# Side-chain swaps in a minibinder against yeast Vps28

## The starting design

The target is vacuolar protein sorting-associated protein 28 (Vps28) of *Saccharomyces cerevisiae*, and the binder is a helical protein of 94 residues. All structures and binding outcomes here are computed predictions, with no affinity measurements behind them.

Target sequence: HHHMFNAKYVAEATGNFITVMDALKLNYNAKDQLHPLLAELLISINRVTRDDFENRSKLIDWIVRINKLSIGDTLTETQIRELLFDLELAYKSFYALLD

Starting binder: MSRSEIEEAERMLEEIERALEDSPRDAIRVIARRSEAPDNPLFKRYMRAMIRLVRAIRHSGHGDEEEARAILETFLRHIRRRIRLLREAEERQQ

Here is the predicted structure of the unmutated complex.
């Protein structure tokens, strides 16, 4: 809790994290659905801070992986579970920065 | 996900929006109350995060009222987006 993060940017990033994780839990699996959400999340995180936190780099890796898919492709059930796990850890670490 | 849970979430959103029209402090009060109750698990993570953010800003001394309002409005936009996602998912399943 020692840094003065921009509160509006923090609210945006927090909302984006929860939105992506909720979408995955609701079985959204299409590239066209997930890529915009992940991109918006990464952009919003970058506005908050340039500091690293656990699993931040994995979010970038996922965007790269999803970019390689064709339009109309979906992630497999295994990929959805992996992505959700990576997001949950990233969110917990990001959330801890706000203390 | 049941239709009644989505309708409950919409009622909670409206309650927060009405309180915010009066003041950011009133909205925070509603959010804090709702975050303690198990009656709306859909918003629990948002409520917890929002309360922490608003409290941090009030302690920092940054133009508390105006900035608190902006944060709350940002969160309300995301809550509306979440409700939309839940309705779309409900329609896909049935």
């Amino acid at each position: 809790h020692h840094h003065m993060f921009n509160a509006k940017y923090v609210a945006e990033a927090t909302g984006n994290f929860i939105t992506v994780m909720d979408a995955l839990k609701l079985n959204y699996n299409a590239k066209d659905q997930l890529h915009p959400l992940l991109a918006e999340l990464l952009i919003s995180i970058n506005r908050v801070t340039r500091d690293d936190f656990e699993n931040r780099s994995k979010l970038i890796d996922w965007i790269v992986r999803i970019n390689k898919l064709s339009i109309g492709d979906t992630l497999t059930e295994t990929q959805i579970r992996e992505l959700l796990f990576d997001l949950e850890l990233a969110y917990k670490s990001f959330y801890a920065l706000l203390d | 996900m049941s239709r009644s849970e989505i309708e409950e979430a919409e009622r909670m959103l409206e309650e927060i929006e009405r309180a915010l029209e009066d003041s950011p402090r009133d909205a925070i009060r509603v959010i804090a109350r709702r975050s303690e109750a198990p009656d709306n698990p859909l918003f629990k993570r948002y409520m917890r995060a929002m309360i922490r953010l608003v409290r941090a800003i009030r302690h920092s001394g940054h133009g508390d009222e105006e900035e608190a309002r902006a944060i709350l409005e940002t969160f309300l936009r995301h809550i509306r987006r979440r409700i939309r996602l839940l309705r779309e998912a409900e329609e896909r399943q049935q």

The binder lays its third and fourth helices against a largely helical face of the target. On helix 3, Tyr46, Leu53 and Ile57 cover target Ile18, Val10, Ala11 and Ala7, while Arg45 pairs with target Glu88. On helix 4, Phe75 rests on target Ala11 and Thr14, and His78 hydrogen-bonds to target Glu12. Binder Arg77, Arg81 and Arg82 form salt bridges with target Glu12, Glu40 and Asp22, respectively, and the helix's far end meets target Leu26 and Tyr28.

Each candidate carries one or two swaps in the running best, initially this design.

## p.Ile57Phe

With p.Ile57Phe applied, binding to the target is predicted to be enhanced. Isoleucine at this helix 3 position touches only target Ala7, whereas phenylalanine also reaches Asn6 and Val10. The broader ring plausibly covers more of this mostly nonpolar patch. The candidate becomes the running best.

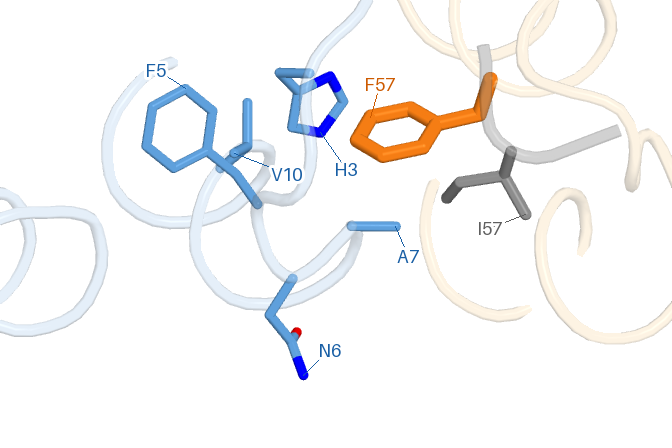
The p.Ile57Phe swap near target Asn6, Ala7 and Val10, with the old side chain gray, the new one orange and target residues blue. These views use one predicted model apiece and draw its polar contacts as dashes; the description keeps to bonds found in a majority of the models.

## p.Leu53Phe/p.Thr74Arg

Introducing p.Leu53Phe/p.Thr74Arg is expected to leave binding intact. Phe53 keeps target Val10 but trades Ala11 for Leu98. On helix 4, Arg74 leaves target Ala11, lies against Lys8 and forms a salt bridge with Glu12. The pose shifts, and binder Tyr46 loses its hydrogen bond to target Thr19. Gains and losses may cancel, and neither swap is kept.

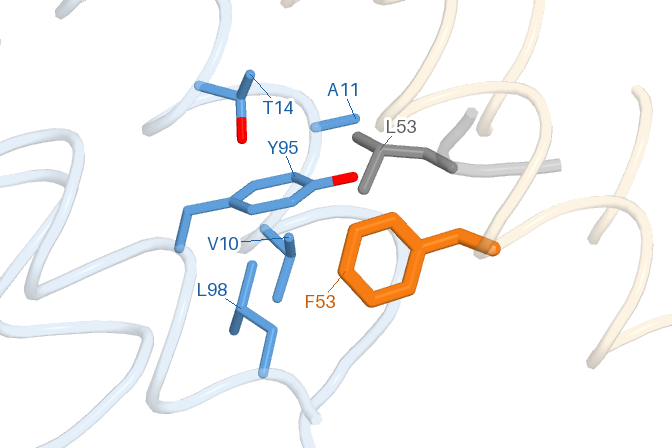
The p.Leu53Phe swap beside target Val10, Ala11 and Leu98.

## p.Ala56Lys/p.Arg82His

The pair p.Ala56Lys/p.Arg82His is likely beneficial for binding relative to the running best. On helix 3, Ala56 has no stable contact, while the longer lysine reaches target Leu98. Arg82, by now only grazing target Asp22 and Leu26, gives way to a compact histidine that settles against Asp22. Binder His78 also gains a hydrogen bond to target Asn16. Either swap could be responsible, and both are carried forward.

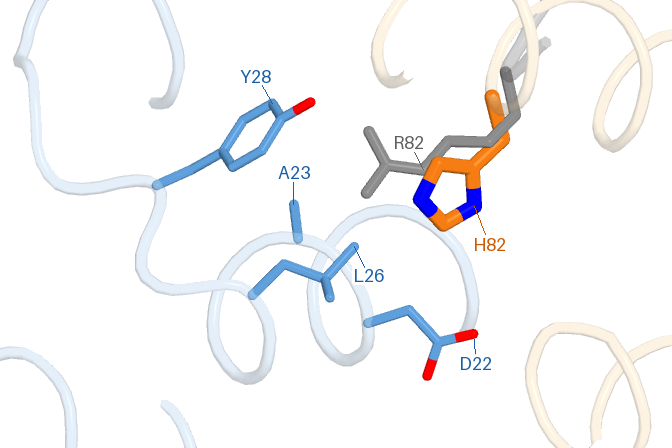
The p.Arg82His swap near target Asp22 and Leu26.

## p.Arg81Lys

The p.Arg81Lys variant shows unchanged predicted binding. Lysine preserves the positive charge and the salt bridge to target Glu40, so it appears an adequate substitute on this part of helix 4. The running best retains arginine.

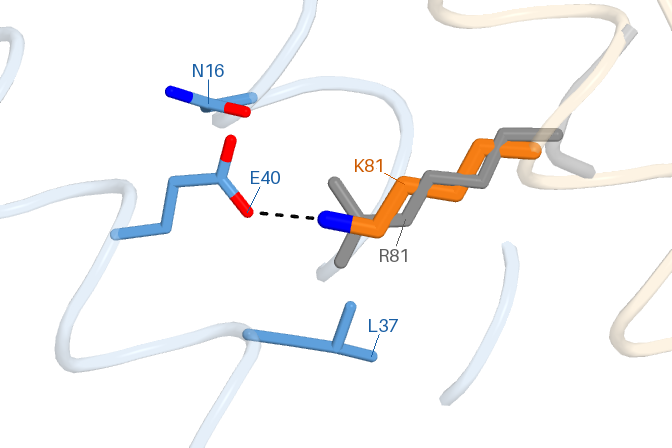
The p.Arg81Lys swap near target Glu40.

## p.Tyr46Val/p.Phe57Trp

Placing p.Tyr46Val/p.Phe57Trp in the binder likely makes it poorer than the running best. Val46 still touches target Ile18 but has no hydroxyl to offer Thr19. Trp57 holds none of phenylalanine's contacts with target Phe5, Asn6, Ala7 and Val10, perhaps because it is too bulky. Binder His78 also loses its hydrogen bonds to target Glu12 and Asn16. The cost cannot be assigned to either swap, and both are discarded.

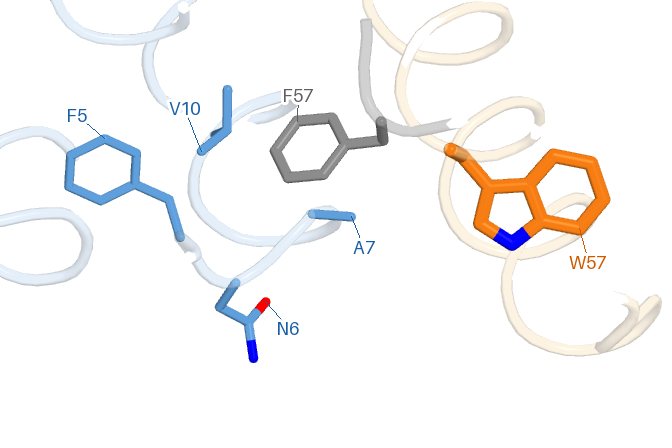
The p.Phe57Trp swap near target Phe5, Asn6, Ala7 and Val10.

## p.Arg52Gln

With p.Arg52Gln applied, binding is presumably maintained. Arginine lies against target Tyr95 from helix 3, whereas the shorter glutamine only brushes it. That contact seems to contribute little in this design, and the swap is not adopted.

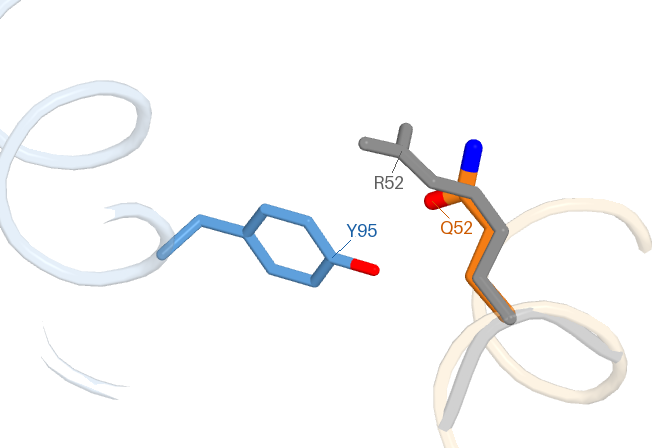
The p.Arg52Gln swap beside target Tyr95.

## p.His59Arg

Introducing p.His59Arg should leave predicted binding intact. Neither side chain makes lasting contact with the target from this binder loop, so the added charge has no evident partner. His59 stays.

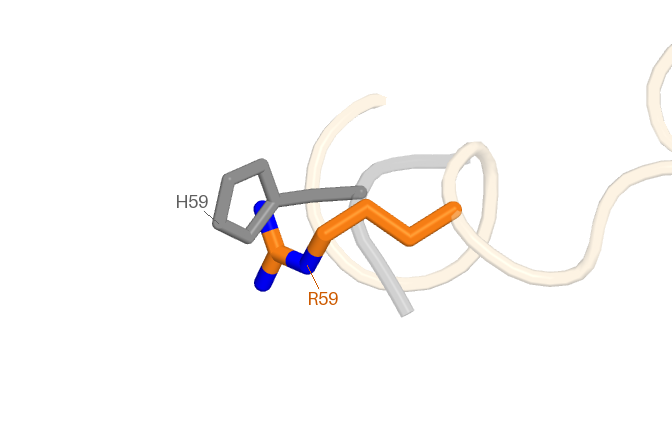
The p.His59Arg swap, with no target residue close enough to be drawn.

## p.Ala89Ser

Relative to the running best, p.Ala89Ser is likely neutral for binding. Near the end of helix 4, serine rests on target Tyr28, which alanine scarcely reaches. The added contact is presumably too modest to matter, and alanine remains.

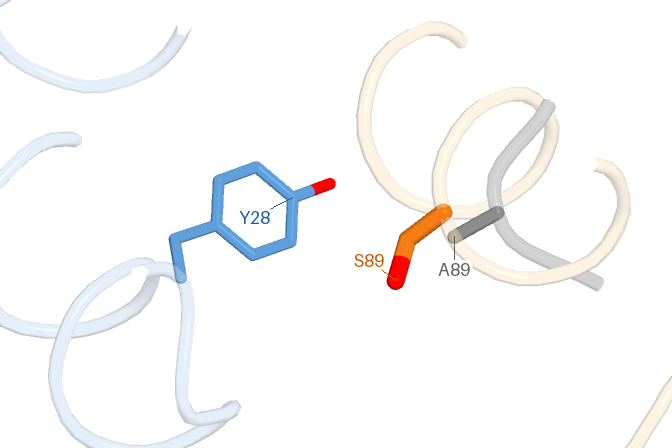
The p.Ala89Ser swap beside target Tyr28.

## p.Arg81Gln

The p.Arg81Gln variant shows unchanged binding in the model. Uncharged glutamine gives up the salt bridge to target Glu40 and only skims Leu37. Together with the lysine result, this suggests that the charge pair is dispensable, as solvent-exposed ones often are. The running best stands.

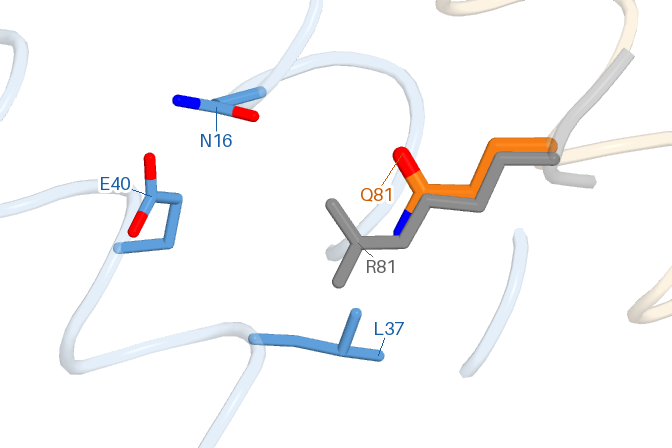
The p.Arg81Gln swap near target Leu37 and Glu40.

## p.Phe57Met

With p.Phe57Met, the binder is likely on par with the running best. Methionine makes no persistent contact where the ring covers target Phe5, Asn6, Ala7 and Val10. The contacts do not explain this tolerance, given phenylalanine's earlier advantage over isoleucine. Phe57 is retained.

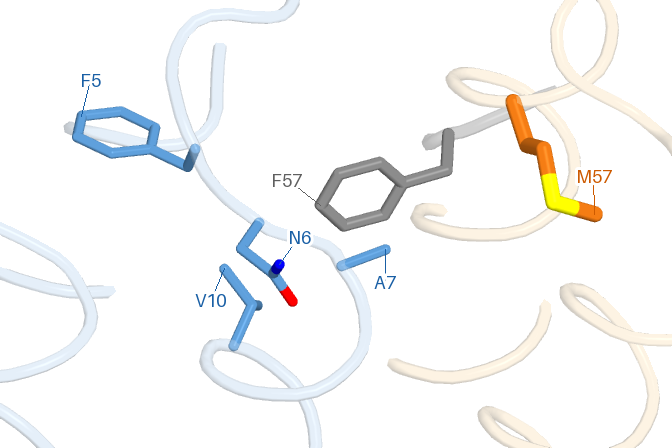
The p.Phe57Met swap near target Phe5, Asn6, Ala7 and Val10.

## p.Arg77Ile

With p.Arg77Ile applied, binding is presumably maintained. Isoleucine on helix 4 cannot replace the salt bridge to target Glu12, and neighboring binder His78 loses its hydrogen bond to the same glutamate. These polar links to Glu12 therefore appear expendable here. The swap is not carried forward.

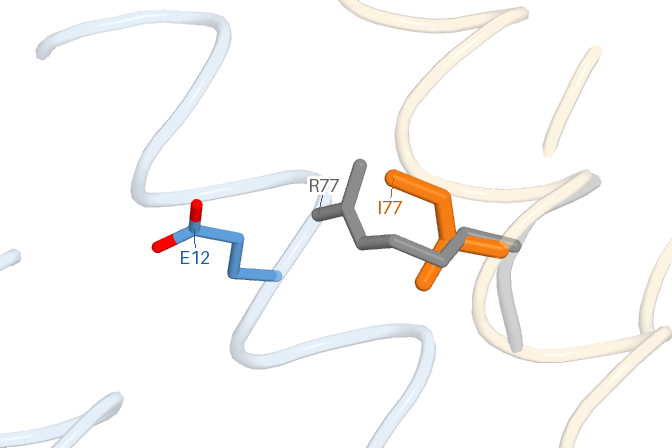
The p.Arg77Ile swap near target Glu12.

## p.Ile71Val/p.His78Gln

Introducing p.Ile71Val/p.His78Gln on helix 4 is predicted to lower binding. The shorter Val71 keeps target Ala7 but loses Ala11. Gln78 hydrogen-bonds to target Asn16 and the Glu12 backbone, yet lacks histidine's packing against Gly15 and Asn16. The salt bridge from binder Arg77 also breaks. Since that bridge seemed expendable, reduced packing is the likelier cause, though the swaps are not separated. Both are dropped.

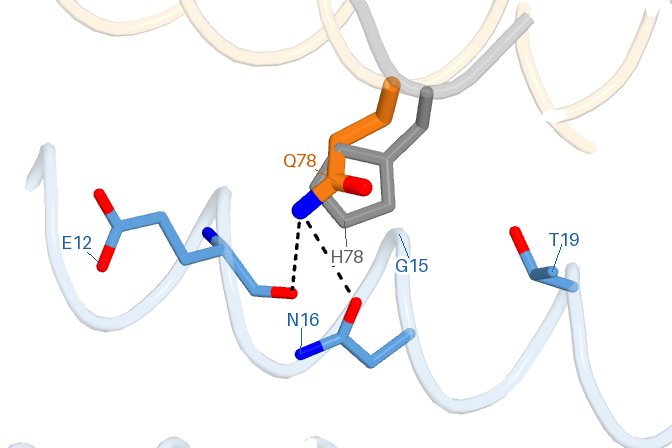
The p.His78Gln swap near target Glu12, Gly15 and Asn16.

## p.Phe75Tyr/p.Leu86Ala

The pair p.Phe75Tyr/p.Leu86Ala is likely neutral for binding. Tyr75 stays on target Ala11 and exchanges packing on Thr14 and Gly15 for a hydrogen bond to Thr14. Further along helix 4, Ala86 largely withdraws from target Leu26, and binder His78 shifts a hydrogen bond from target Asn16 to Thr19. New polar contacts may offset the lost packing. Neither swap is kept.

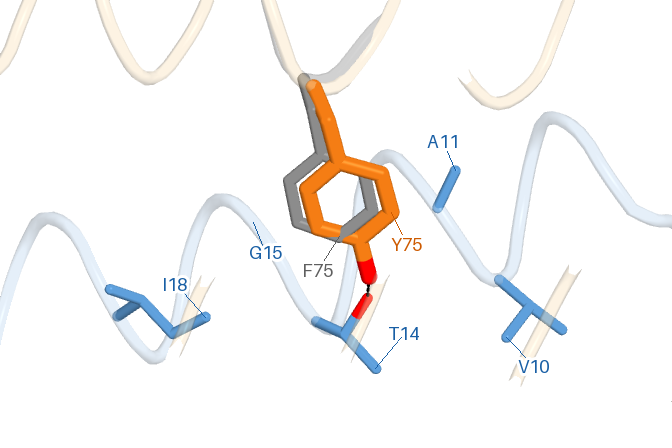
The p.Phe75Tyr swap near target Ala11, Thr14 and Gly15.

## p.Leu53Met

The p.Leu53Met variant shows reduced predicted binding. Leucine covers target Val10, Ala11 and Thr14, whereas methionine touches Val10 and Leu98. Binder Phe75 also loses target Gly15, and His78 its bond to target Asn16. Branched leucine may fit this spot better, but Phe53 made similar contacts without penalty alongside Arg74, so the lost contacts are not a full explanation. Leu53 stays.

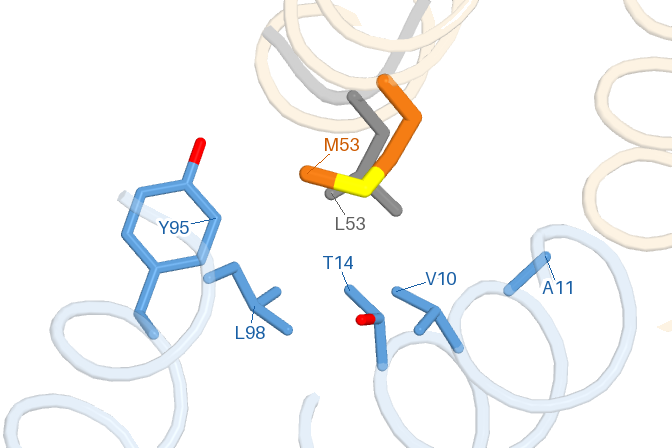
The p.Leu53Met swap near target Val10, Ala11, Thr14 and Leu98.

## p.Ala49Tyr/p.Leu53Phe

A binder carrying p.Ala49Tyr/p.Leu53Phe is likely on par with the running best. Ala49 on helix 3 hardly reaches target Thr14, Ile18 and Tyr91. Tyrosine packs against these and Tyr95, and hydrogen-bonds to Tyr91. However, Phe53 trades target Ala11 and Thr14 for Ala7, binder Arg45 loses target Met21 and Glu88, and binder Tyr46 loses its bond to target Thr19. The two rings may disturb as much as they add, and neither is adopted.

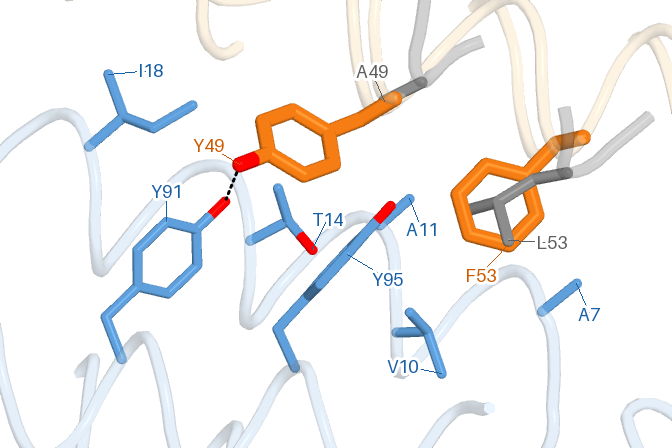
The p.Ala49Tyr/p.Leu53Phe swaps near target Val10, Thr14, Ile18, Tyr91 and Tyr95, with the old binder laid onto the new pose.

## p.Ala49Met

With p.Ala49Met applied, predicted binding is greatly enhanced. Where alanine makes only glancing contact, methionine packs against target Val10, Thr14, Tyr95 and Leu98. Its flexible, nonpolar chain apparently fills a space between target helices. Binder Arg48 now rests on target Tyr95, and binder Arg52 gains target Leu98 and a hydrogen bond to the Tyr95 backbone. These gains seem to outweigh the loss of target Thr19, Leu98 and Val10 by binder Tyr46, Lys56 and Phe57, respectively. The swap is kept.

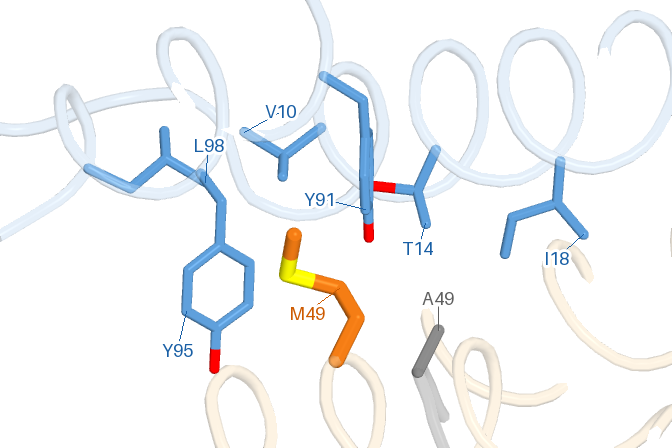
The p.Ala49Met swap among target Val10, Thr14, Tyr95 and Leu98.

## The final design

The best design overall carries p.Ala49Met/p.Ala56Lys/p.Ile57Phe/p.Arg82His. Its interface is modelled with confidence, and its predicted binding far exceeds that of the start, although Lys56 and Phe57 are no longer among its steady contacts.

Final binder: MSRSEIEEAERMLEEIERALEDSPRDAIRVIARRSEAPDNPLFKRYMRMMIRLVRKFRHSGHGDEEEARAILETFLRHIRRHIRLLREAEERQQ

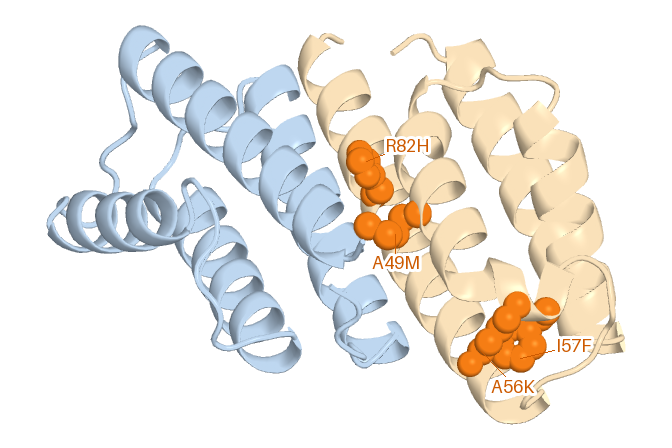
The final complex, with the target pale blue, the binder pale orange and side chains that differ from the start as orange spheres.

## What this target wants from a binder

The predictions chiefly favor nonpolar packing around target Val10, Ala11, Thr14, Tyr95 and Leu98, supplied by flexible methionine at binder position 49 and leucine at 53. They also support retaining binder Ile71 and His78 together, over target Ala7 and Gly15 to Asn16. An aromatic ring at binder position 75 covers target Ala11, and His82, tested only with Lys56, sits against target Asp22. Phenylalanine is preferred to isoleucine at binder position 57, though methionine also serves.

Binder positions 52, 59, 77, 81 and 89 tolerate the swaps tried before Met49 arrives, and salt bridges to target Glu12 and Glu40 seem to add little. The predictions disfavor methionine at binder position 53 and the pairs p.Tyr46Val/p.Phe57Trp and p.Ile71Val/p.His78Gln. Added bulk appears most useful where it fills an empty space while leaving the neighboring packing largely in place.